# Side-chain changes in a minibinder against Dole_1911

The target is the putative regulatory protein Dole_1911 from Desulfosudis oleivorans.

Target sequence: MHRKNLLNIGFGNRIVAEDIIAVVSPASAPVKRMKDEAKKAGRLVDATQGRKTRSVIVMASNHVILSAIHTETISQRFAAINGNRLGPDDDPDLMPE

Starting minibinder: SPAIIIINVKGEEGKKELLKIVKEYNSKKKFTEKHIKKTAKKLNKHFKKYGVPIKAKVEDGKLNLYKEKDLDTILIASEGPLHVKALQ

Predicted structure:
Amino acid sequence: MHRKNLLNIGFGNRIVAEDIIAVVSPASAPVKRMKDEAKKAGRLVDATQGRKTRSVIVMASNHVILSAIHTETISQRFAAINGNRLGPDDDPDLMPE
Amino acid sequence: SPAIIIINVKGEEGKKELLKIVKEYNSKKKFTEKHIKKTAKKLNKHFKKYGVPIKAKVEDGKLNLYKEKDLDTILIASEGPLHVKALQ
Repeated sequence: MHRKNLLNIGFGNRIVAEDIIAVVSPASAPVKRMKDEAKKAGRLVDATQGRKTRSVIVMASNHVILSAIHTETISQRFAAINGNRLGPDDDPDLMPE
Repeated sequence: SPAIIIINVKGEEGKKELLKIVKEYNSKKKFTEKHIKKTAKKLNKHFKKYGVPIKAKVEDGKLNLYKEKDLDTILIASEGPLHVKALQ
């Protein structure tokens, strides 16, 4: 039996965890080009509420989602959904949200 | 700070294989075009095997990862070590 698990990406926004292809830090690849391409295609979702983008989430649907939550925190929340737990060394930052 | 990509690969074997490829790649002192091309080939074989919609290409001495079937969108580009993790 498969059910969809929701992952919190900040400000009450949730995405289907199983549909995540990758989570990318904003310092990787030209985020501007990625945003522009997704926006042009109608597939950009800005979930930052105007705060600094700290992760870029690429979905199986080709939606590009901008989040103010750090990549490691997204990874930690994903692991918790699956009953996995990241070790202490994998929890690098405090997340105010 | 370095660019990081965290990839969703199903299954413990797939996650371990991905991280092994990346660890071996990052173990070199020099990132020659030959080393980069060999790794891109290994990554593409891995992504296809585990159904990950990502493609690796070598461009201008960089190892680039793209969304498969949308090669206009670069996920990450690196001239040196890859900072790749697997979603757990």

All structures and binding effects described here are predicted by computation, and none has been measured.

1. Ile6Tyr, in the binder's first strand, gives a predicted gain. Both residues share a backbone hydrogen bond with target Val23 and rest against target Thr71, but tyrosine also reaches Ser75 on the same helix. That reach may help a little here, although the contacts do not settle the cause, and binder Lys85 loses its salt bridge to target Glu72. This mutant becomes the incumbent, the best design so far, on which further changes are made and against which they are judged.

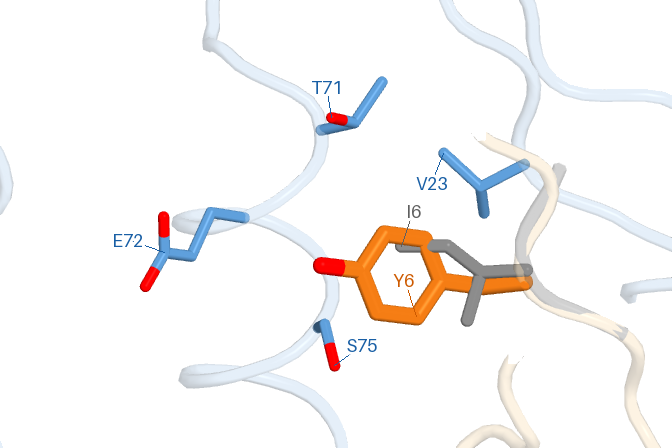
Ile6Tyr beside target Val23, Thr71, Glu72 and Ser75, with the old side chain gray, the new one orange and target residues blue. In every panel, a dashed line is a polar contact in that particular model; only those that persist from model to model count as bonds in the text.

2. Ile5Trp, Lys10His and Gln88Met together bring a large predicted loss. In the first strand, tryptophan keeps isoleucine's contacts with target Ala22 and Val24 and adds Val31 and Met34. Binder His10 touches target Glu18 without lysine's hydrogen bond, and the binder's last residue shifts from target Ala79 to a hydrogen bond with Asn82. Binder Ile4 loses its backbone bonds to target Ser25, perhaps displaced by the bulky ring next door, but no single change can be blamed.

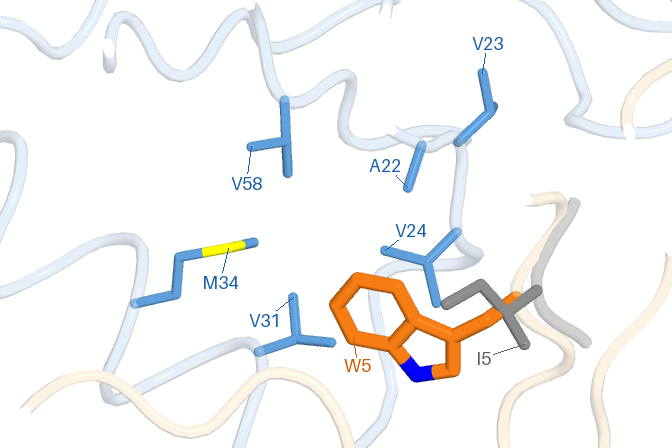
Ile5Trp with target Ala22, Val24, Val31 and Met34.

3. Ile4Leu, in the loop before the first strand, leaves predicted binding about the same. Either residue holds target Ser25 through its backbone, which probably explains why swapping isomers matters little. Salt bridges appear from binder Asp70 and Asp72 to target Arg43 and Arg33, respectively, without evident benefit. Ile4 stays.

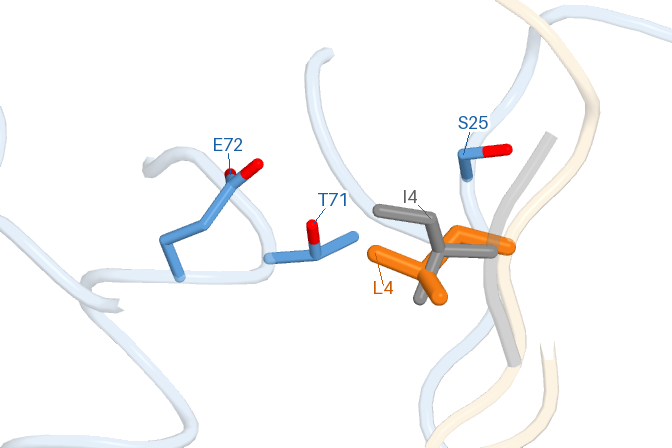
Ile4Leu near target Ser25, Thr71 and Glu72.

4. With Leu75Met, in the fourth strand, the design is predicted to bind better. The incumbent's leucine makes a backbone hydrogen bond to target Ser28, whereas methionine lies against Val58 on a target strand. Its flexible, unbranched side chain may fit this nonpolar surface more easily. The incumbent now carries Tyr6 and Met75.

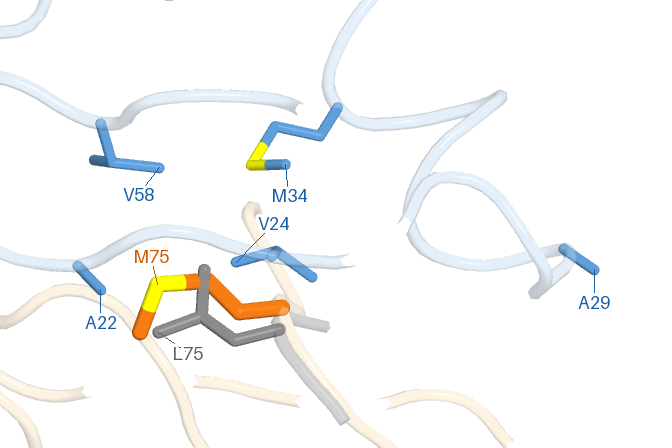
Leu75Met among target Ala22, Val24, Met34 and Val58.

5. The mutant combining Ile7Val, Asp70Trp and Leu87Lys is far less likely to bind, by the model. It cannot be placed reliably on the target, so its contacts are unknown. In the incumbent, Ile7 and Asp70 only graze the target, while Leu87, in the tail, sits against target Val23, Ser75 and Phe78. Putting a charge on that largely nonpolar patch is a plausible cause, though the other changes may contribute.

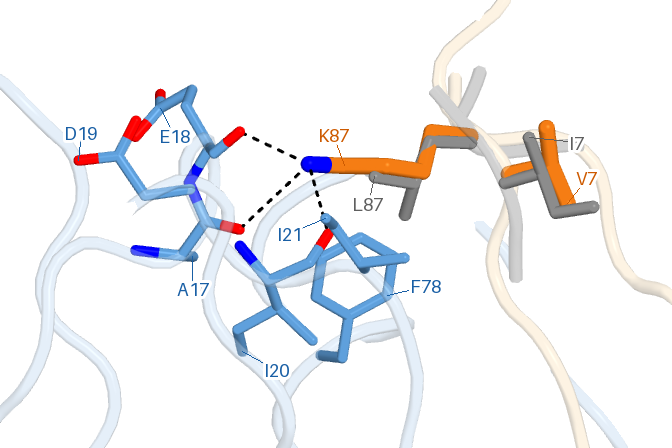
Leu87Lys and Ile7Val near target Ile20, Ile21 and Phe78, with the old binder laid onto the new pose.

6. For Thr73Leu, in the loop before the fourth strand, the predicted effect is negative. Threonine touches target Met34, while leucine moves to Pro30. Binder Ile74 then loses target Pro30, and binder Met75 loses target Val58. The larger side chain seems to take its neighbour's place and disturb the existing packing, so the added hydrophobicity buys nothing.

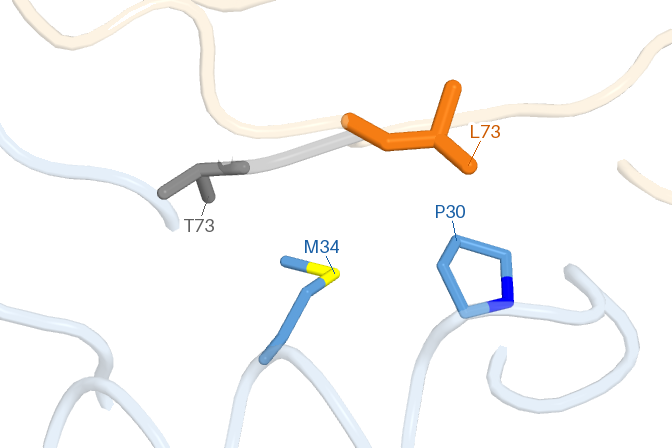
Thr73Leu with target Pro30 and Met34.

7. Asp72Tyr, in the same loop, makes no appreciable difference to predicted binding. Aspartate only brushes target Arg33, and tyrosine finds no lasting partner. An aromatic ring presumably offers little without a surface to cover, and the incumbent stands.

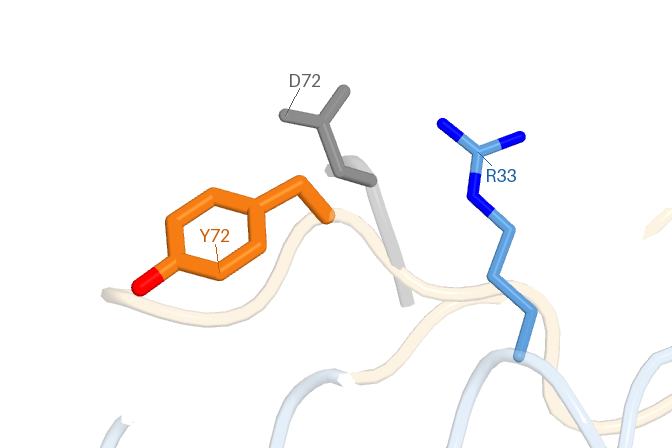
Asp72Tyr and target Arg33.

8. Tyr6His, Ile74Tyr and Leu87Ile yield a mutant that is far inferior by the score. Histidine keeps tyrosine's contacts, adds a hydrogen bond to target Thr71 and touches Glu72, while binder residue 74 stays on target Pro30. Binder Ile87 retains target Phe78 but loses Val23 and Ser75. Branching nearer the backbone may suit that patch poorly, although the three effects cannot be separated.

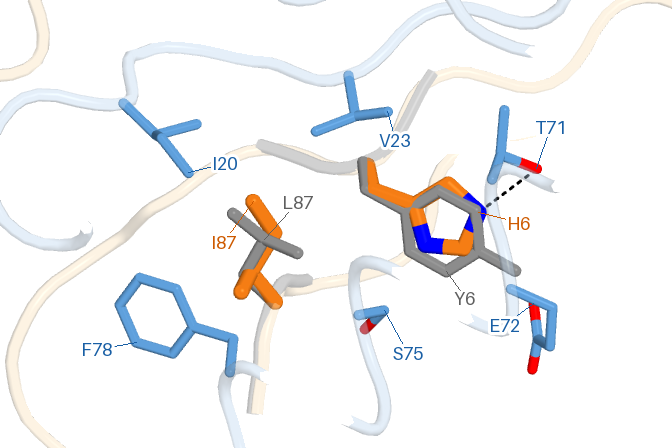
Tyr6His and Leu87Ile with target Val23, Thr71, Glu72, Ser75 and Phe78.

9. Combining Tyr6Ile, Ile7Val and Lys16Ala produces a large predicted loss. Binder residue 6 gives up target Ser75, residue 7 still only skims target Ile21 and Ala22, and residue 16, in the first helix, has no stable target partner in either form. Binder Asn8 and Leu87 lose target Phe78 and Val23, respectively. These modest shifts do not explain so large a drop.

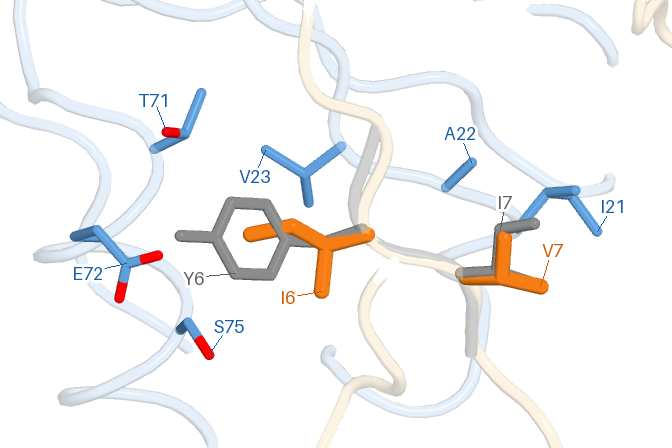
Tyr6Ile and Ile7Val beside target Ile21, Ala22, Val23, Thr71 and Ser75.

10. The Leu87Tyr mutant is predicted to bind far worse. Like leucine, tyrosine meets target Val23 and Phe78, but it exchanges Ser75 for Ile20. Binder Asn8 comes away from target Phe78, and binder Gln88 loses its backbone hydrogen bond to target Asn84. This lone change shows that the tail position is sensitive, probably because a long, rigid ring with a polar tip cannot sit where leucine does.

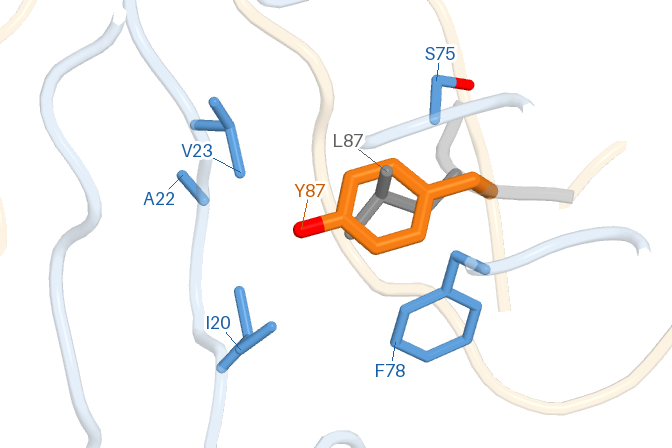
Leu87Tyr among target Ile20, Val23, Ser75 and Phe78.

11. For Asn8Phe, Lys15Tyr and Gln88Ile together, the predicted effect is strongly negative. No dependable bound arrangement emerges. In the incumbent, Asn8, just past the first strand, hydrogen-bonds to the backbone of target Ile20 and Ile21, while Gln88 bonds to target Asn84 and Lys15 hardly reaches it. Phenylalanine cannot replace an amide's side-chain hydrogen bond, which may account for part of the loss.

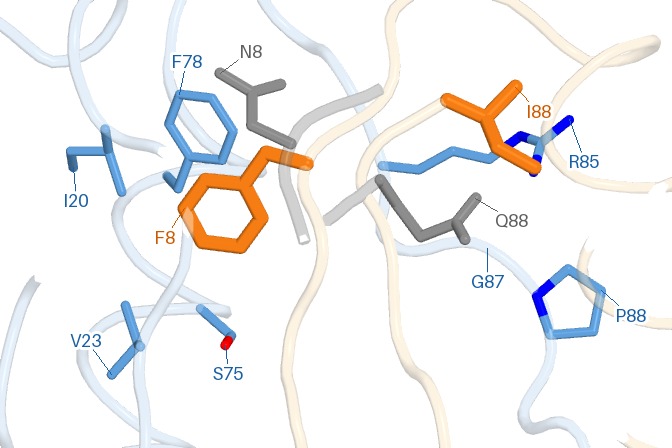
Asn8Phe and Gln88Ile with target Ile20, Val23, Phe78 and Arg85.

12. Tyr6Val, Asn8Ile and Met75Tyr make the design much less likely to bind, by the model. Its placement is again too uncertain for contacts to be read. The changes remove the ring lying on target Thr71 and Ser75, the amide bonded to Ile20 and the methionine against Val58. Replacing binder Asn8 is common to this mutant and the previous one, which suggests its importance without proving it.

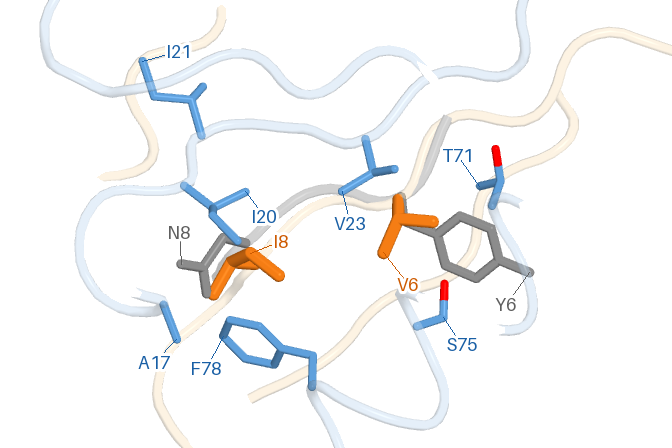
Tyr6Val and Asn8Ile near target Ile20, Ile21, Val23, Thr71 and Phe78.

13. Met75Phe is inferior by the score. The ring keeps target Val58 and adds Val24 and Met34, but binder Lys67 leaves target Ile21 and Val58 and ends up near the like charge of Arg43. A rigid ring may crowd a site that methionine can adapt to, gaining contacts at the expense of other binder residues.

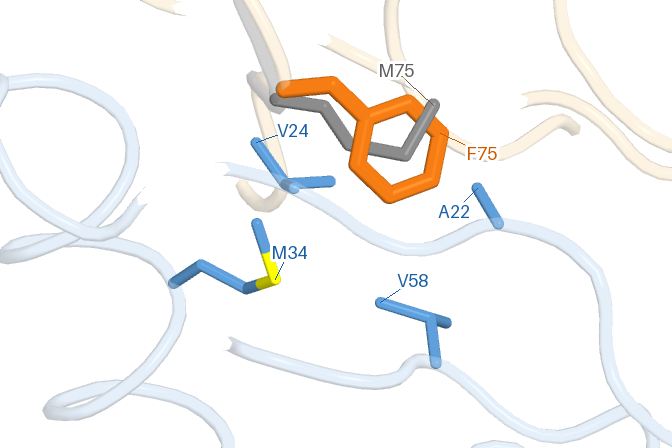
Met75Phe with target Ala22, Val24, Met34 and Val58.

14. Tyr6Trp, Lys67Trp and Ile74Leu add up to a predicted loss. Binder Trp6 keeps target Ser75 but loses Thr71, and binder Leu74 stays on target Pro30. In the third strand, Trp67 spreads over target Ile21, Val58, Asn62 and Val64 without lysine's hydrogen bond to Asn62. Binder Met75 and Leu87 lose target Val58 and Val23, respectively, so the large rings may be competing with them for space.

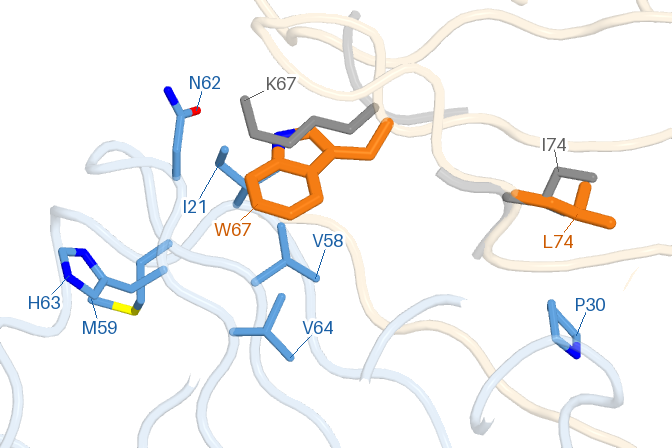
Lys67Trp and Ile74Leu beside target Ile21, Pro30, Val58, Asn62 and Val64.

15. Tyr6Ser is predicted to bind about as well as the incumbent, which is kept. Serine gives up the packing against target Thr71 and Ser75 yet preserves the backbone hydrogen bond with Val23. Strand pairing therefore seems to matter more here than side-chain size.

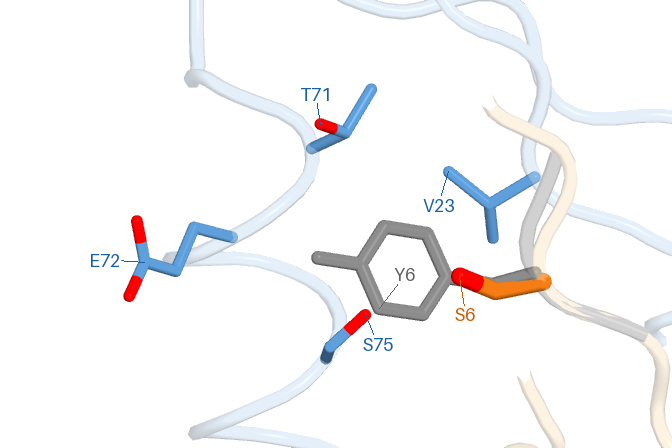
Tyr6Ser with target Val23, Thr71, Glu72 and Ser75.

16. The predicted effect of Ala3Pro, Glu33Lys and Lys67Asp is roughly neutral. Near the binder's amino terminus, proline settles against target Ser28, which alanine scarcely meets. Binder residue 33, in the second helix, has no steady partner either way, and Asp67 largely withdraws from target Ile21, Val58 and Asn62. The effects may be small or may cancel, and none of the changes is kept.

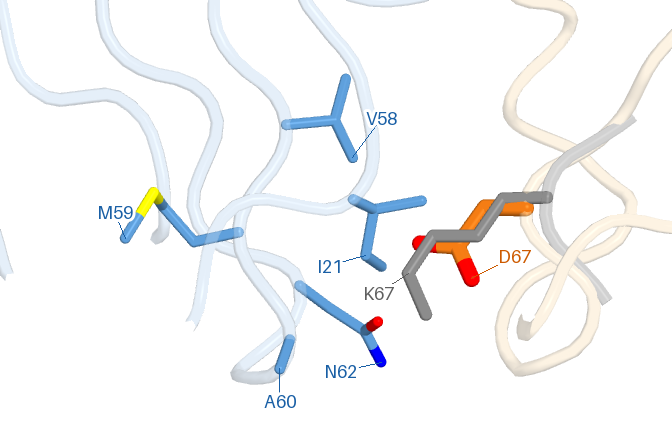
Lys67Asp near target Ile21, Val58 and Asn62.

17. Tyr6Ile, restoring the starting residue, comes out about level by the score. Contact with target Ser75 goes, while Val23 and Thr71 remain engaged. Tyrosine stays, but its advantage in mutant 1 does not recur with Met75 present, so reaching target Ser75 is no assured benefit. The result also suggests that the loss in mutant 9 involves Ile7Val, Lys16Ala or the combination.

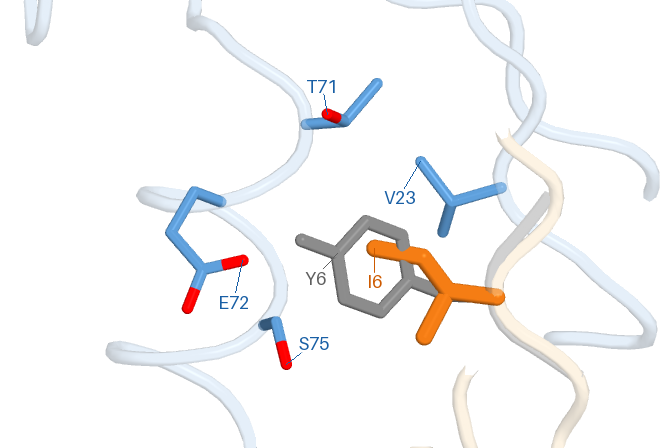
Tyr6Ile beside target Val23, Thr71, Glu72 and Ser75.

18. Lys67Leu gives neither a clear predicted gain nor a loss. Leucine covers target Ile21 and Val58, as lysine does, but cannot form its side-chain hydrogen bond to Asn62. Neither that bond nor the positive charge appears essential, and the incumbent is unchanged.

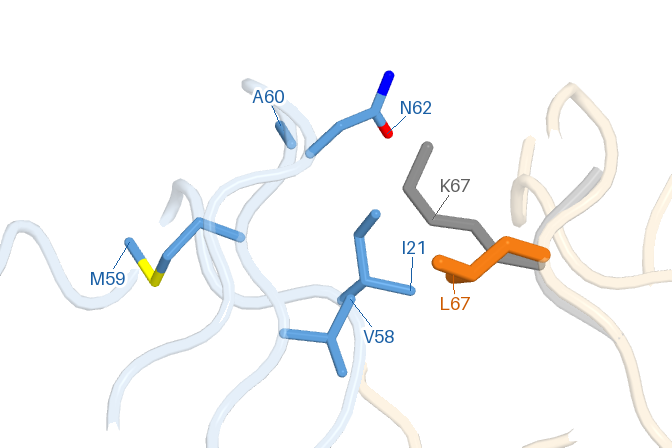
Lys67Leu with target Ile21, Val58 and Asn62.

19. With Ala3Pro, Lys67Asn and Asp70Asn, the mutant is predicted to bind slightly better. Binder Pro3 rests on target Ser28, and Asn67 keeps the hydrogen bond to target Asn62 while giving up Ile21 and Val58. Binder loop residue 70 remains at the fringe of target Arg43 and Asn62. Proline may steady the amino terminus, but the small gain cannot be assigned to one change. All three enter the incumbent.

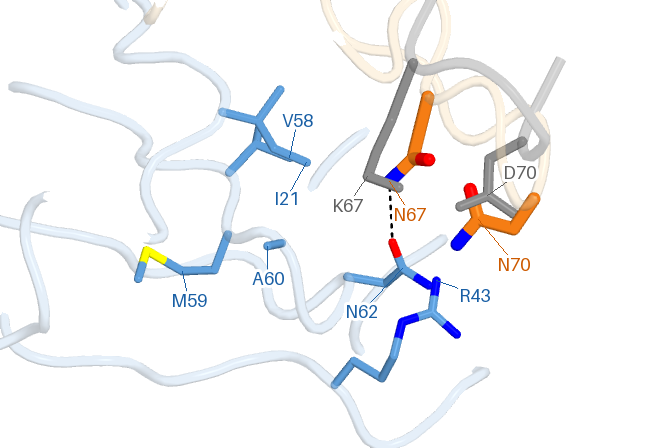
Lys67Asn and Asp70Asn near target Ile21, Arg43, Val58 and Asn62.

Mutant 19 is the best design overall. It carries Ala3Pro, Ile6Tyr, Lys67Asn, Asp70Asn and Leu75Met, has a confidently modelled interface and is predicted to bind far better than the start.

Final sequence: SPPIIYINVKGEEGKKELLKIVKEYNSKKKFTEKHIKKTAKKLNKHFKKYGVPIKAKVEDGKLNLYNEKNLDTIMIASEGPLHVKALQ

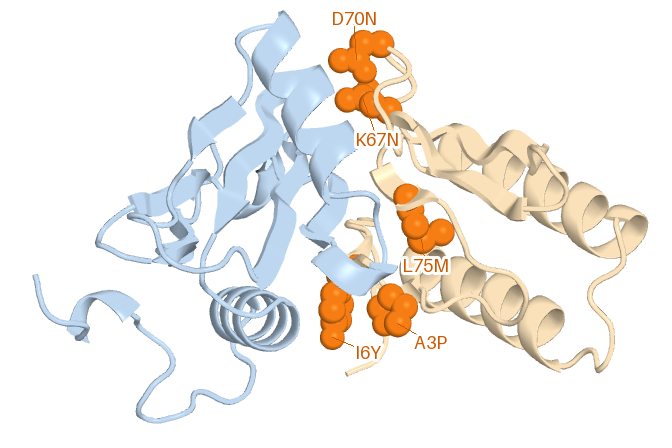
The final complex, with the target pale blue, the binder pale orange and the side chains that differ from the start as orange spheres.

Against this target, the predictions favor a binder whose residues 4 to 8 pair backbone to backbone with target Ser25, Val23 and Ile21. Along that stretch, they favor isoleucine at binder position 5, against target Ala22 and Val24, and asparagine at position 8, bonded to the backbone of target Ile20, although neither is varied alone. Position 4 accepts either leucine or isoleucine. Tyrosine suits position 6, but serine and isoleucine do about as well once Met75 is present.

Around this pairing, the predictions favor medium-sized nonpolar side chains: leucine at binder position 87, against target Ser75 and Phe78, and methionine at position 75, although its contact with target Val58 does not persist in the final model. Binder Pro53 and Ile54 cover target Ile21, and threonine is preferred to leucine at position 73, near target Pro30 and Arg33. Position 67 is tolerant, with asparagine supplying a hydrogen bond to target Asn62.

The clearest changes to avoid, by the model, are tyrosine at binder position 87, phenylalanine at 75 and leucine at 73. Tryptophan at 5, nonpolar residues at 8 and lysine or isoleucine at 87 are also suspect, since each appears only in combinations with large predicted losses. In general, the predictions favor side chains that fit without displacing their neighbours or disturbing the backbone pairing.